The target was a bacterial ABM domain-containing protein: MNNIGLLARIEAKPEYADDIARMLTEALRLAEEEKGTVTWFAFREDATTFGVFDTFENDEDRTEHLRGRIAAALTDAADTMLASAPDIRPVDLLAVKLP

The starting binder was a nanobody: QVQLVESGGGLVQPGGSLRLSCAASGFSPPLFSLYSMGWFRQAPGQGLEAVAAISAYGGSTYYADSVKGRFTISRDNSKNTLYLQMNSLRAEDTAVYYCAAAFLAGSVDSDYFSYWGQGTLVTVSS

Computed backbone of the complex, before any changes:
């Protein structure tokens, strides 16, 4: 069942903030193609701060996501568009409510 | 807003050459590099055909069998520009050519492409 996740914090350089917003919006299609990614949320906290929260059934699916194209895109973006490397933390889900 | 604008179309004799350009705006150059880019064409009365595609960053290319060896796709990520060099043109290459962009696409299926130019006409005729 869906009991583990990743919580990412993404700080954009101000001149690239709208580019990061677009990149995260476009990444939805990639997340939908990942069968092991159960839920995926990309969000904007303020002008330059973004996050991604996603959930998995097991560690293998989480590891596959980290090796996927979304994570690669964030790594590539960090060199020029981010103020710092993304802060990505594994989490255990204590409770879940889905529709 | 993202816009793709094609240029370089026109009338050319069989055996001639044309170079198509596609200027992308609404991307910064770093973001543009993350898009797979493609050229599609549609001849009168025909469906849309994938002609050539180039991956994010430019590492891989695709060509339709009908254009292999004659057409070359390339990109300049610092200028947000996609190119198609079209050599040894034939009458059957006559079509409207469209530039298209897809975020990290692994396929030339037109459904993967989110942004489309308005097209540029290429006519190959005597």
């Amino acid at each position: 069942m869906n009991n583990i996740g990743l919580l990412a914090r993404i700080e954009a350089k101000p001149e690239y903030a709208d580019d990061i917003a677009r990149m995260l919006t476009e990444a939805l299609r990639l997340a939908e193609e990942e069968k092991g990614t159960v839920t995926w949320f990309a969000f904007r906290e303020d002008a330059t701060t973004f996050g991604v929260f996603d959930t998995f059934e097991n560690d293998e699916d989480r590891t596959e996501h980290l090796r996927g194209r979304i994570a690669a895109a964030l790594t590539d973006a960090a060199d020029t568009m981010l103020a710092s490397a993304p802060d990505i933390r594994p989490v255990d889900l204590l409770a879940v409510k889905l529709p | 807003q993202v816009q793709l604008v094609e240029s370089g179309g026109g009338l050319v004799q069989p055996g001639g050459s044309l170079r198509l350009s596609c200027a992308a705006s609404g991307f910064s150059p770093p973001l543009f590099s993350l898009y797979s880019m493609g050229w599609f064409r549609q001849a009168p009365g025909q469906g849309l055909e994938a002609v050539a595609a180039i991956s994010a960053y430019g590492g891989s290319t695709y060509y339709a069998d009908s254009v292999k060896g004659r057409f070359t796709i390339s990109r300049d990520n610092s200028k947000n520009t996609l190119y198609l060099q079209m050599n040894s043109l034939r009458a059957e290459d006559t079509a409207v050519y469209y530039c298209a962009a897809a975020f990290l696409a692994g396929s030339v299926d037109s459904d993967y492409f989110s942004y489309w130019g308005q097209g540029t006409l290429v006519t190959v005729s005597s």

The site lay on the target's helices, where nonpolar M23, A27, L30, A73 and M81 sat among charged D19, R22, E26, R29, E33 and R69. The nanobody met it mainly through CDR1 and CDR3, with Y57 of CDR2 resting against target D76. Both chains are numbered sequentially, without an antibody numbering scheme. Every structure and binding effect here was computed, and none was measured.

## Y112E

We begin in CDR3, where Y112, which only grazed target R29 and E33, became glutamate. The variant came out ahead in the prediction and was carried forward. E112 formed a salt bridge with R29, which probably outweighed both the nearby negative charge of E33 and a lost hydrogen bond between binder Y35 and target E26.

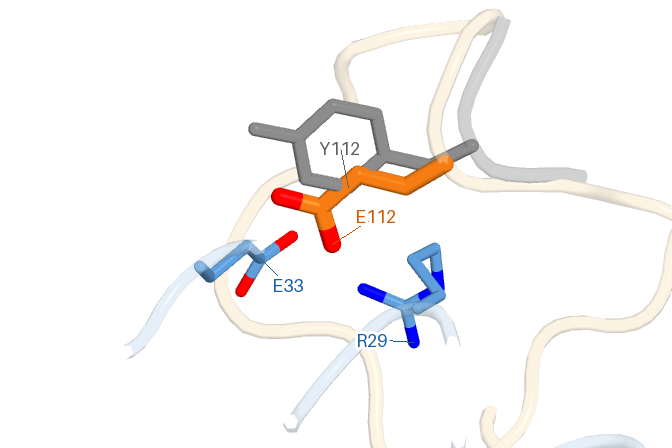
Y112E beside target R29 and E33, with the old side chain gray, the new one orange and target residues blue. Here and below, any dashes link polar atoms that lie close in one sampled model; some don't hold up in repeat predictions, and the text doesn't count them.

## G106D

In the same loop, aspartate replaced G106, which had hardly reached target R69. The prediction put this variant ahead, making Y112E/G106D the best design so far. D106 lay against R69 and formed a salt bridge with it, a pairing apparently worth the proximity of target E33.

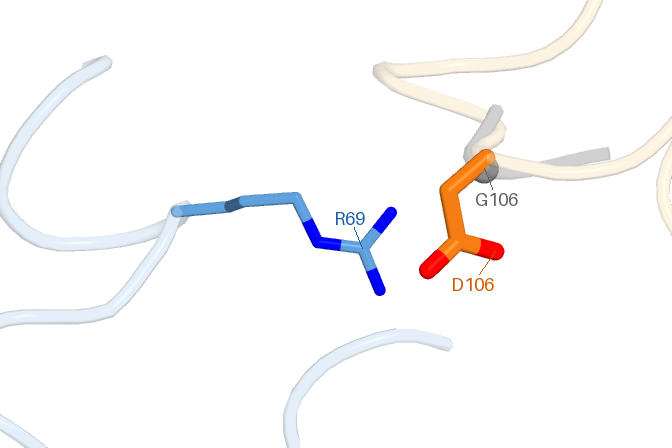
G106D beside target R69.

## P30T

Over in CDR1, P30 rested against target Y16, T80 and M81. With threonine there, the variant came out behind in the prediction. T30 kept T80 and M81 but lost Y16, suggesting that proline's ring supplied a useful shape or backbone restraint.

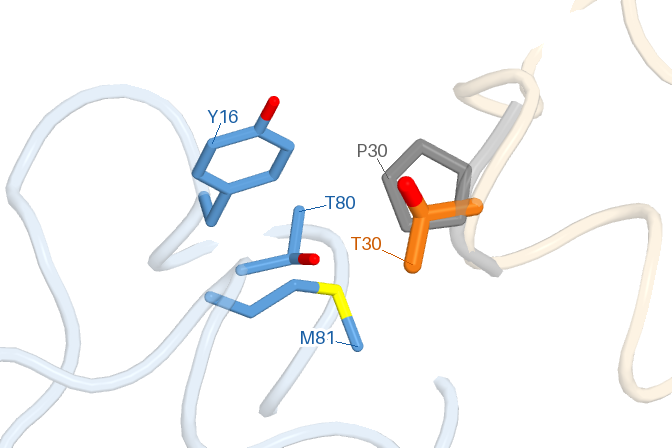
P30T with target Y16, T80 and M81.

## F103W

F103 in CDR3 touched target M23, E26, A27 and L30, and its backbone hydrogen-bonded to target R29. The tryptophan variant finished far behind in the prediction. No reliable binding arrangement emerged, so we can only infer that the larger ring did not fit.

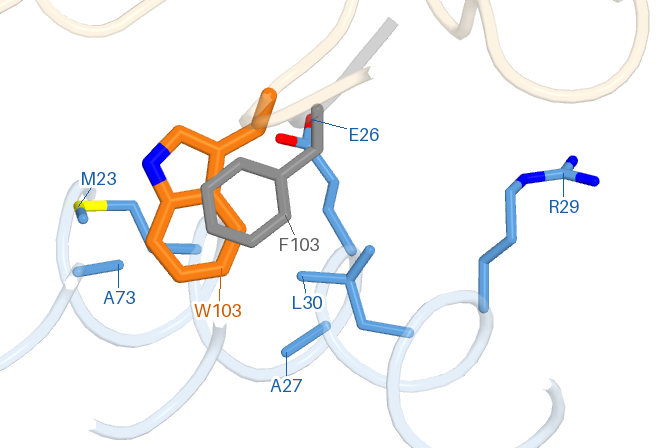
F103W among target M23, E26, A27, R29, L30 and A73.

## L31Y

Tyrosine next replaced L31, a CDR1 residue nestled against target D19, R22 and M23. In the prediction, this variant fell far behind and could not be placed with confidence. A bulky aromatic ring may have crowded a space suited to leucine.

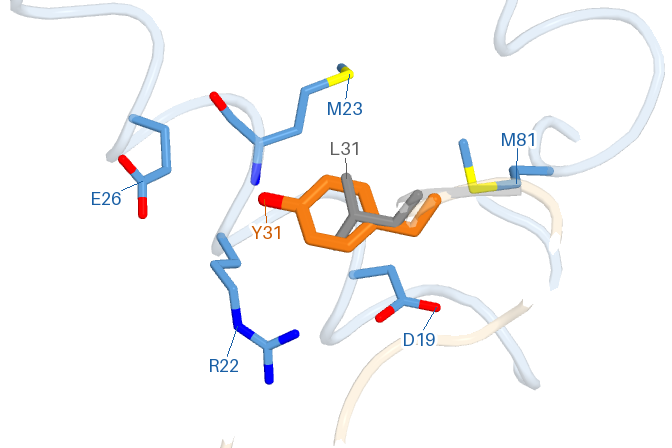
L31Y with target D19, R22, M23, E26 and M81.

## Y35R

Y35 of CDR1, which leaned on target E26, became arginine. The variant came out far behind, and its predicted complex was uncertain. A positive charge might seem a natural partner for glutamate, but it apparently could not replace the fit of the tyrosine ring.

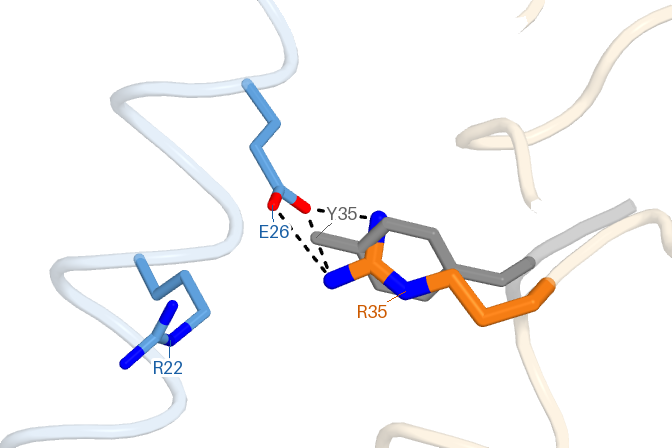
Y35R near target R22 and E26.

## Y115N

Y115 in CDR3 hydrogen-bonded to target R22 and E26 and also lay against E26. Changing it to asparagine left the prediction about level, and tyrosine stayed. N115 only brushed E26, so the lost contacts seem to have contributed little overall.

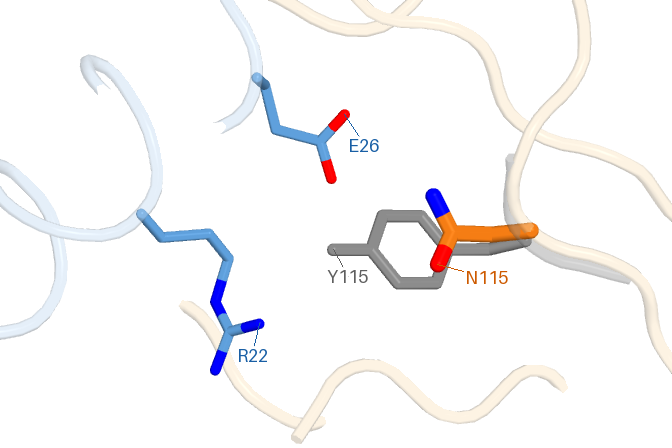
Y115N near target R22 and E26.

## P30V

Valine took the place of binder P30, the neighbor of target Y16, T80 and M81. This variant landed behind in the prediction. Like threonine, valine lost Y16; binder F27 also lost target R22, and binder L31 lost target M23. Proline may therefore have helped position the surrounding loop.

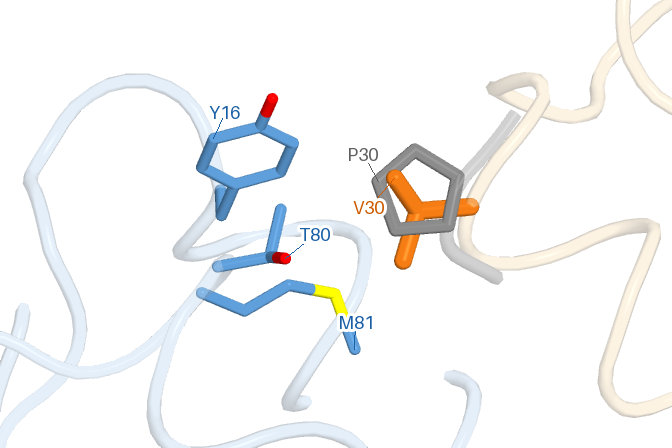
P30V with target Y16, T80 and M81.

## L104D/D106H

Two CDR3 mutations came together in L104D/D106H. L104 had touched target L30 and R69, with a backbone hydrogen bond to R69, while D106 held its salt bridge to that arginine. The pair came out far behind in the prediction, with no dependable placement on the target. Putting a charge against target L30 and removing the salt bridge were both plausible costs, but neither was tested alone.

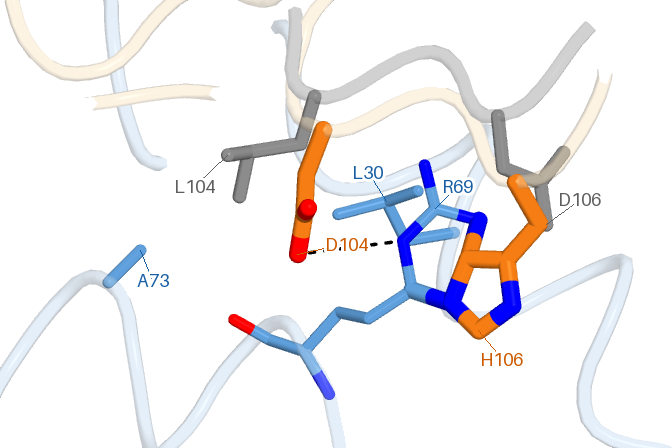
L104D/D106H with target L30, R69 and A73.

## S28R/L34F

S28R/L34F changed two CDR1 residues. S28 had touched target Y16 and hydrogen-bonded to D19, while L34 contacted target M23. The variant came out ahead in the prediction, and both mutations joined the best design so far.

R28 kept Y16, formed a salt bridge with D19 and hydrogen-bonded to the backbone of target E15. F34 spread across target M23, A73, D76 and A77. Nearby, the backbones of binder G26 and P29 gained hydrogen bonds to target R22 and Y16, respectively, and binder Y35 regained its bond to target E26. Meanwhile, binder V2 and F27 left R22, and P30 left Y16. Charge pairing and broader packing could both have helped, and we cannot divide the credit.

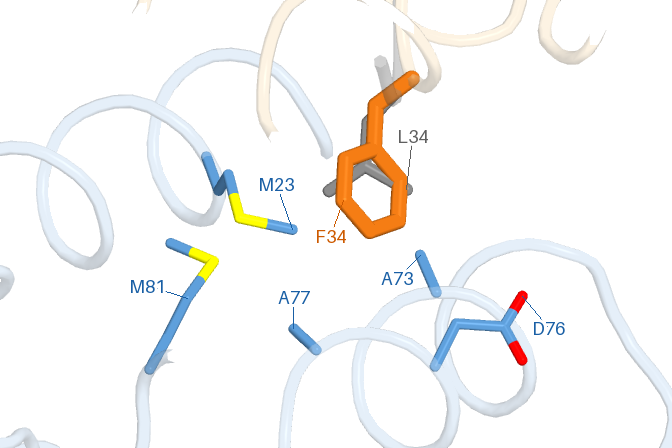
L34F against target M23, A73, D76, A77 and M81.

## Y35L

Binder Y35, now both touching and hydrogen-bonding to target E26, became leucine. The prediction placed this variant far behind, without a trustworthy complex. Since neither arginine nor leucine substituted well, the position probably depended on tyrosine's ring, its hydroxyl or both.

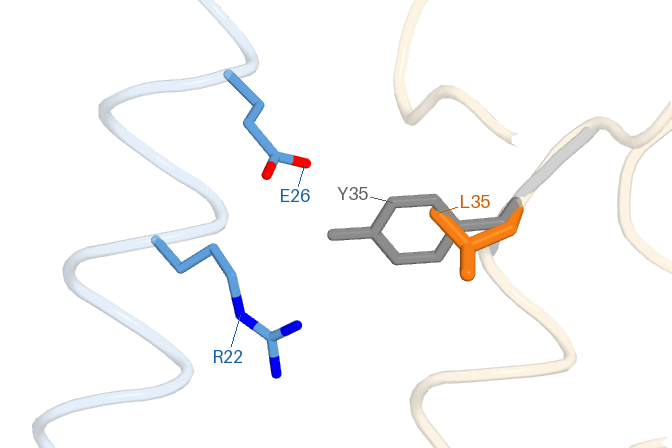
Y35L laid onto the earlier design's pose, with target R22 and E26.

## P29W

P29 in CDR1, whose backbone hydrogen-bonded to target Y16, was exchanged for tryptophan. This variant trailed far behind in the prediction, and its position on the target was unresolved. Added bulk or the loss of proline's rigidity may have disturbed the loop.

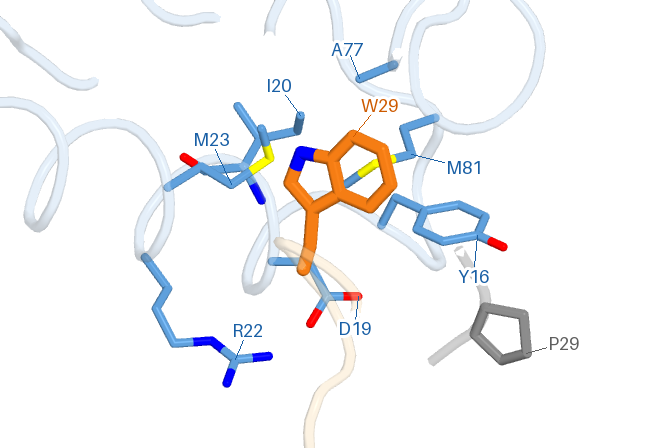
P29W laid onto the earlier design's pose, with target residues including Y16, D19, M23 and M81.

## L31P

By this point, binder L31 contacted target D19, M23 and M81. With proline in its place, the variant came out far behind in the prediction and yielded no convincing arrangement. Proline likely lacked leucine's reach and may also have bent the backbone unfavorably.

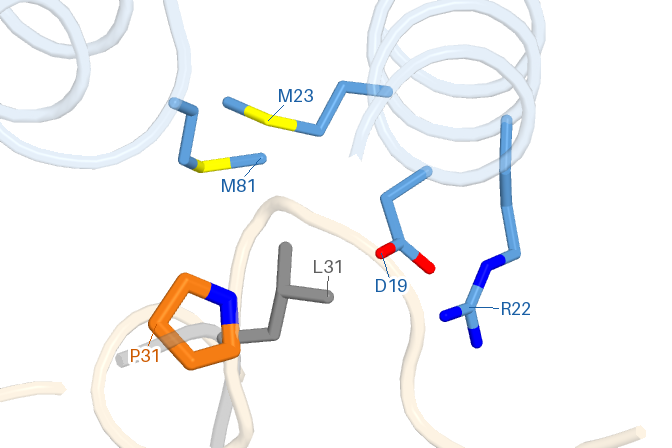
L31P laid onto the earlier design's pose, with target D19, R22, M23 and M81.

## E112Y

Binder E112, salt-bridged to target R29 but close to target E33, was returned to tyrosine. The two designs came out about even in the prediction, and glutamate was retained. Y112 now lay against R29 and hydrogen-bonded to E33, perhaps compensating for the salt bridge. Glutamate's earlier advantage thus seemed to depend on the rest of the design.

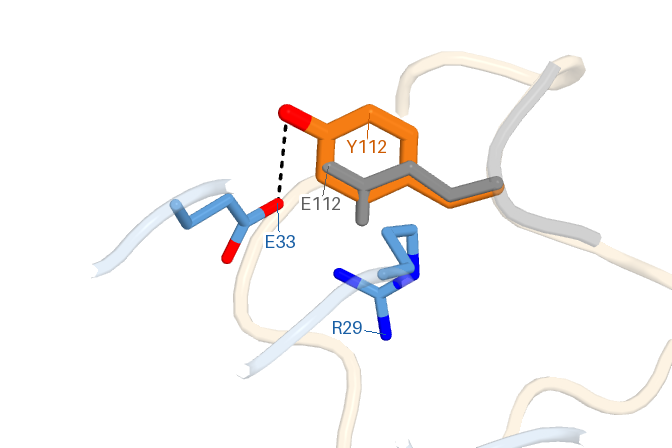
E112Y beside target R29 and E33.

## L31V/D106R

L31V/D106R altered both the CDR1 leucine touching target D19, M23 and M81 and the CDR3 aspartate paired with target R69. In the prediction, the variant ended far behind. V31 lost M23, and R106 put a positive charge against R69. CDR1 also lost its backbone hydrogen bonds to target R22 and Y16 as its packing shifted. Either shorter reach or charge repulsion could have been responsible, or both.

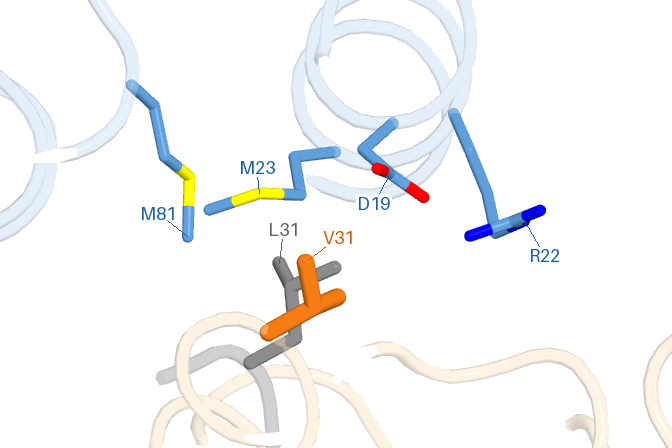
L31V with target D19, R22, M23 and M81.

## P30L/D106W

P30L/D106W replaced the binder proline resting on target T80 and M81, along with the aspartate bridged to target R69. This combination came out far behind, with a predicted complex too uncertain to interpret. It may have sacrificed loop shape, charge pairing or both.

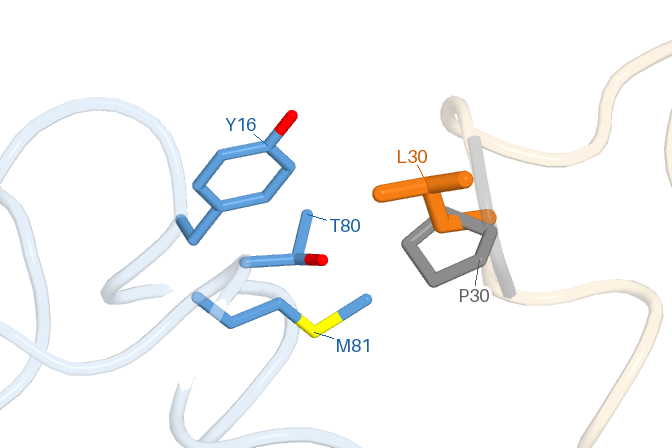
P30L with target Y16, T80 and M81.

## P30T alongside R28 and F34

Threonine again replaced binder P30, which now touched only target T80 and M81. This time the prediction left the variant far behind. T30 lost M81, and although binder L31 gained target R22, hydrogen bonds disappeared from binder G26, P29 and Y57 to target R22, Y16 and D76, respectively. The revised CDR1 seemed to rely even more on proline.

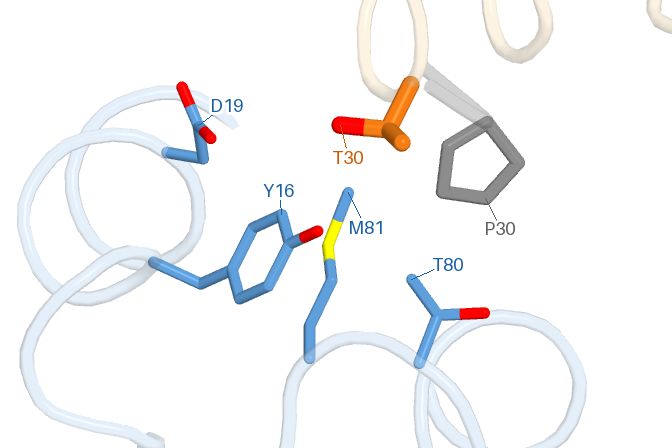
P30T with target Y16, D19, T80 and M81.

## What the predictions favored

The best design overall carried S28R/L34F/G106D/Y112E and came out far ahead of the start, with a confidently predicted interface: QVQLVESGGGLVQPGGSLRLSCAASGFRPPLFSFYSMGWFRQAPGQGLEAVAAISAYGGSTYYADSVKGRFTISRDNSKNTLYLQMNSLRAEDTAVYYCAAAFLADSVDSDEFSYWGQGTLVTVSS

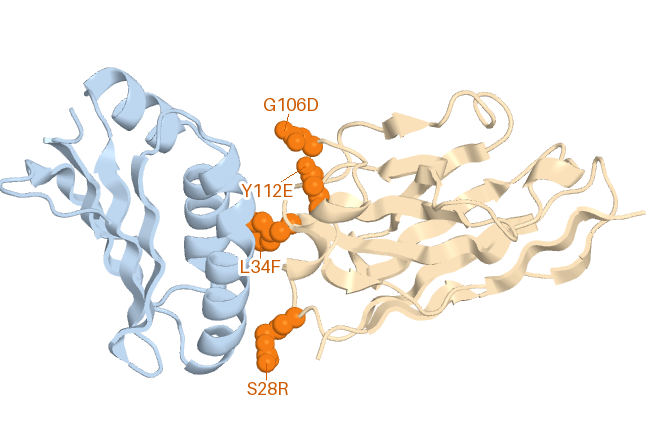
The whole final complex, with the target pale blue, the binder pale orange and side chains that differ from the start as orange spheres.

The predictions favored closely fitted nonpolar side chains around target M23: leucine at binder position 31 and phenylalanine at 103, joined by F34, whose benefit was seen only together with R28. Binder L104 covered target L30 and R69. Prolines were preferred at binder positions 29 and 30, probably for loop shape, as was tyrosine at 35, facing target E26.

Around that center, the favored design paired opposite charges: binder D106 with target R69, and binder R28 with target D19. Binder position 112 accepted glutamate or tyrosine in the final setting, and 115 tolerated asparagine when tested. The predictions argued against enlarging binder L31 or F103, shortening L31, or replacing Y35 or the CDR1 prolines. On the evidence of paired mutations only, they also discouraged a charge at binder position 104 and giving up the acid facing target R69.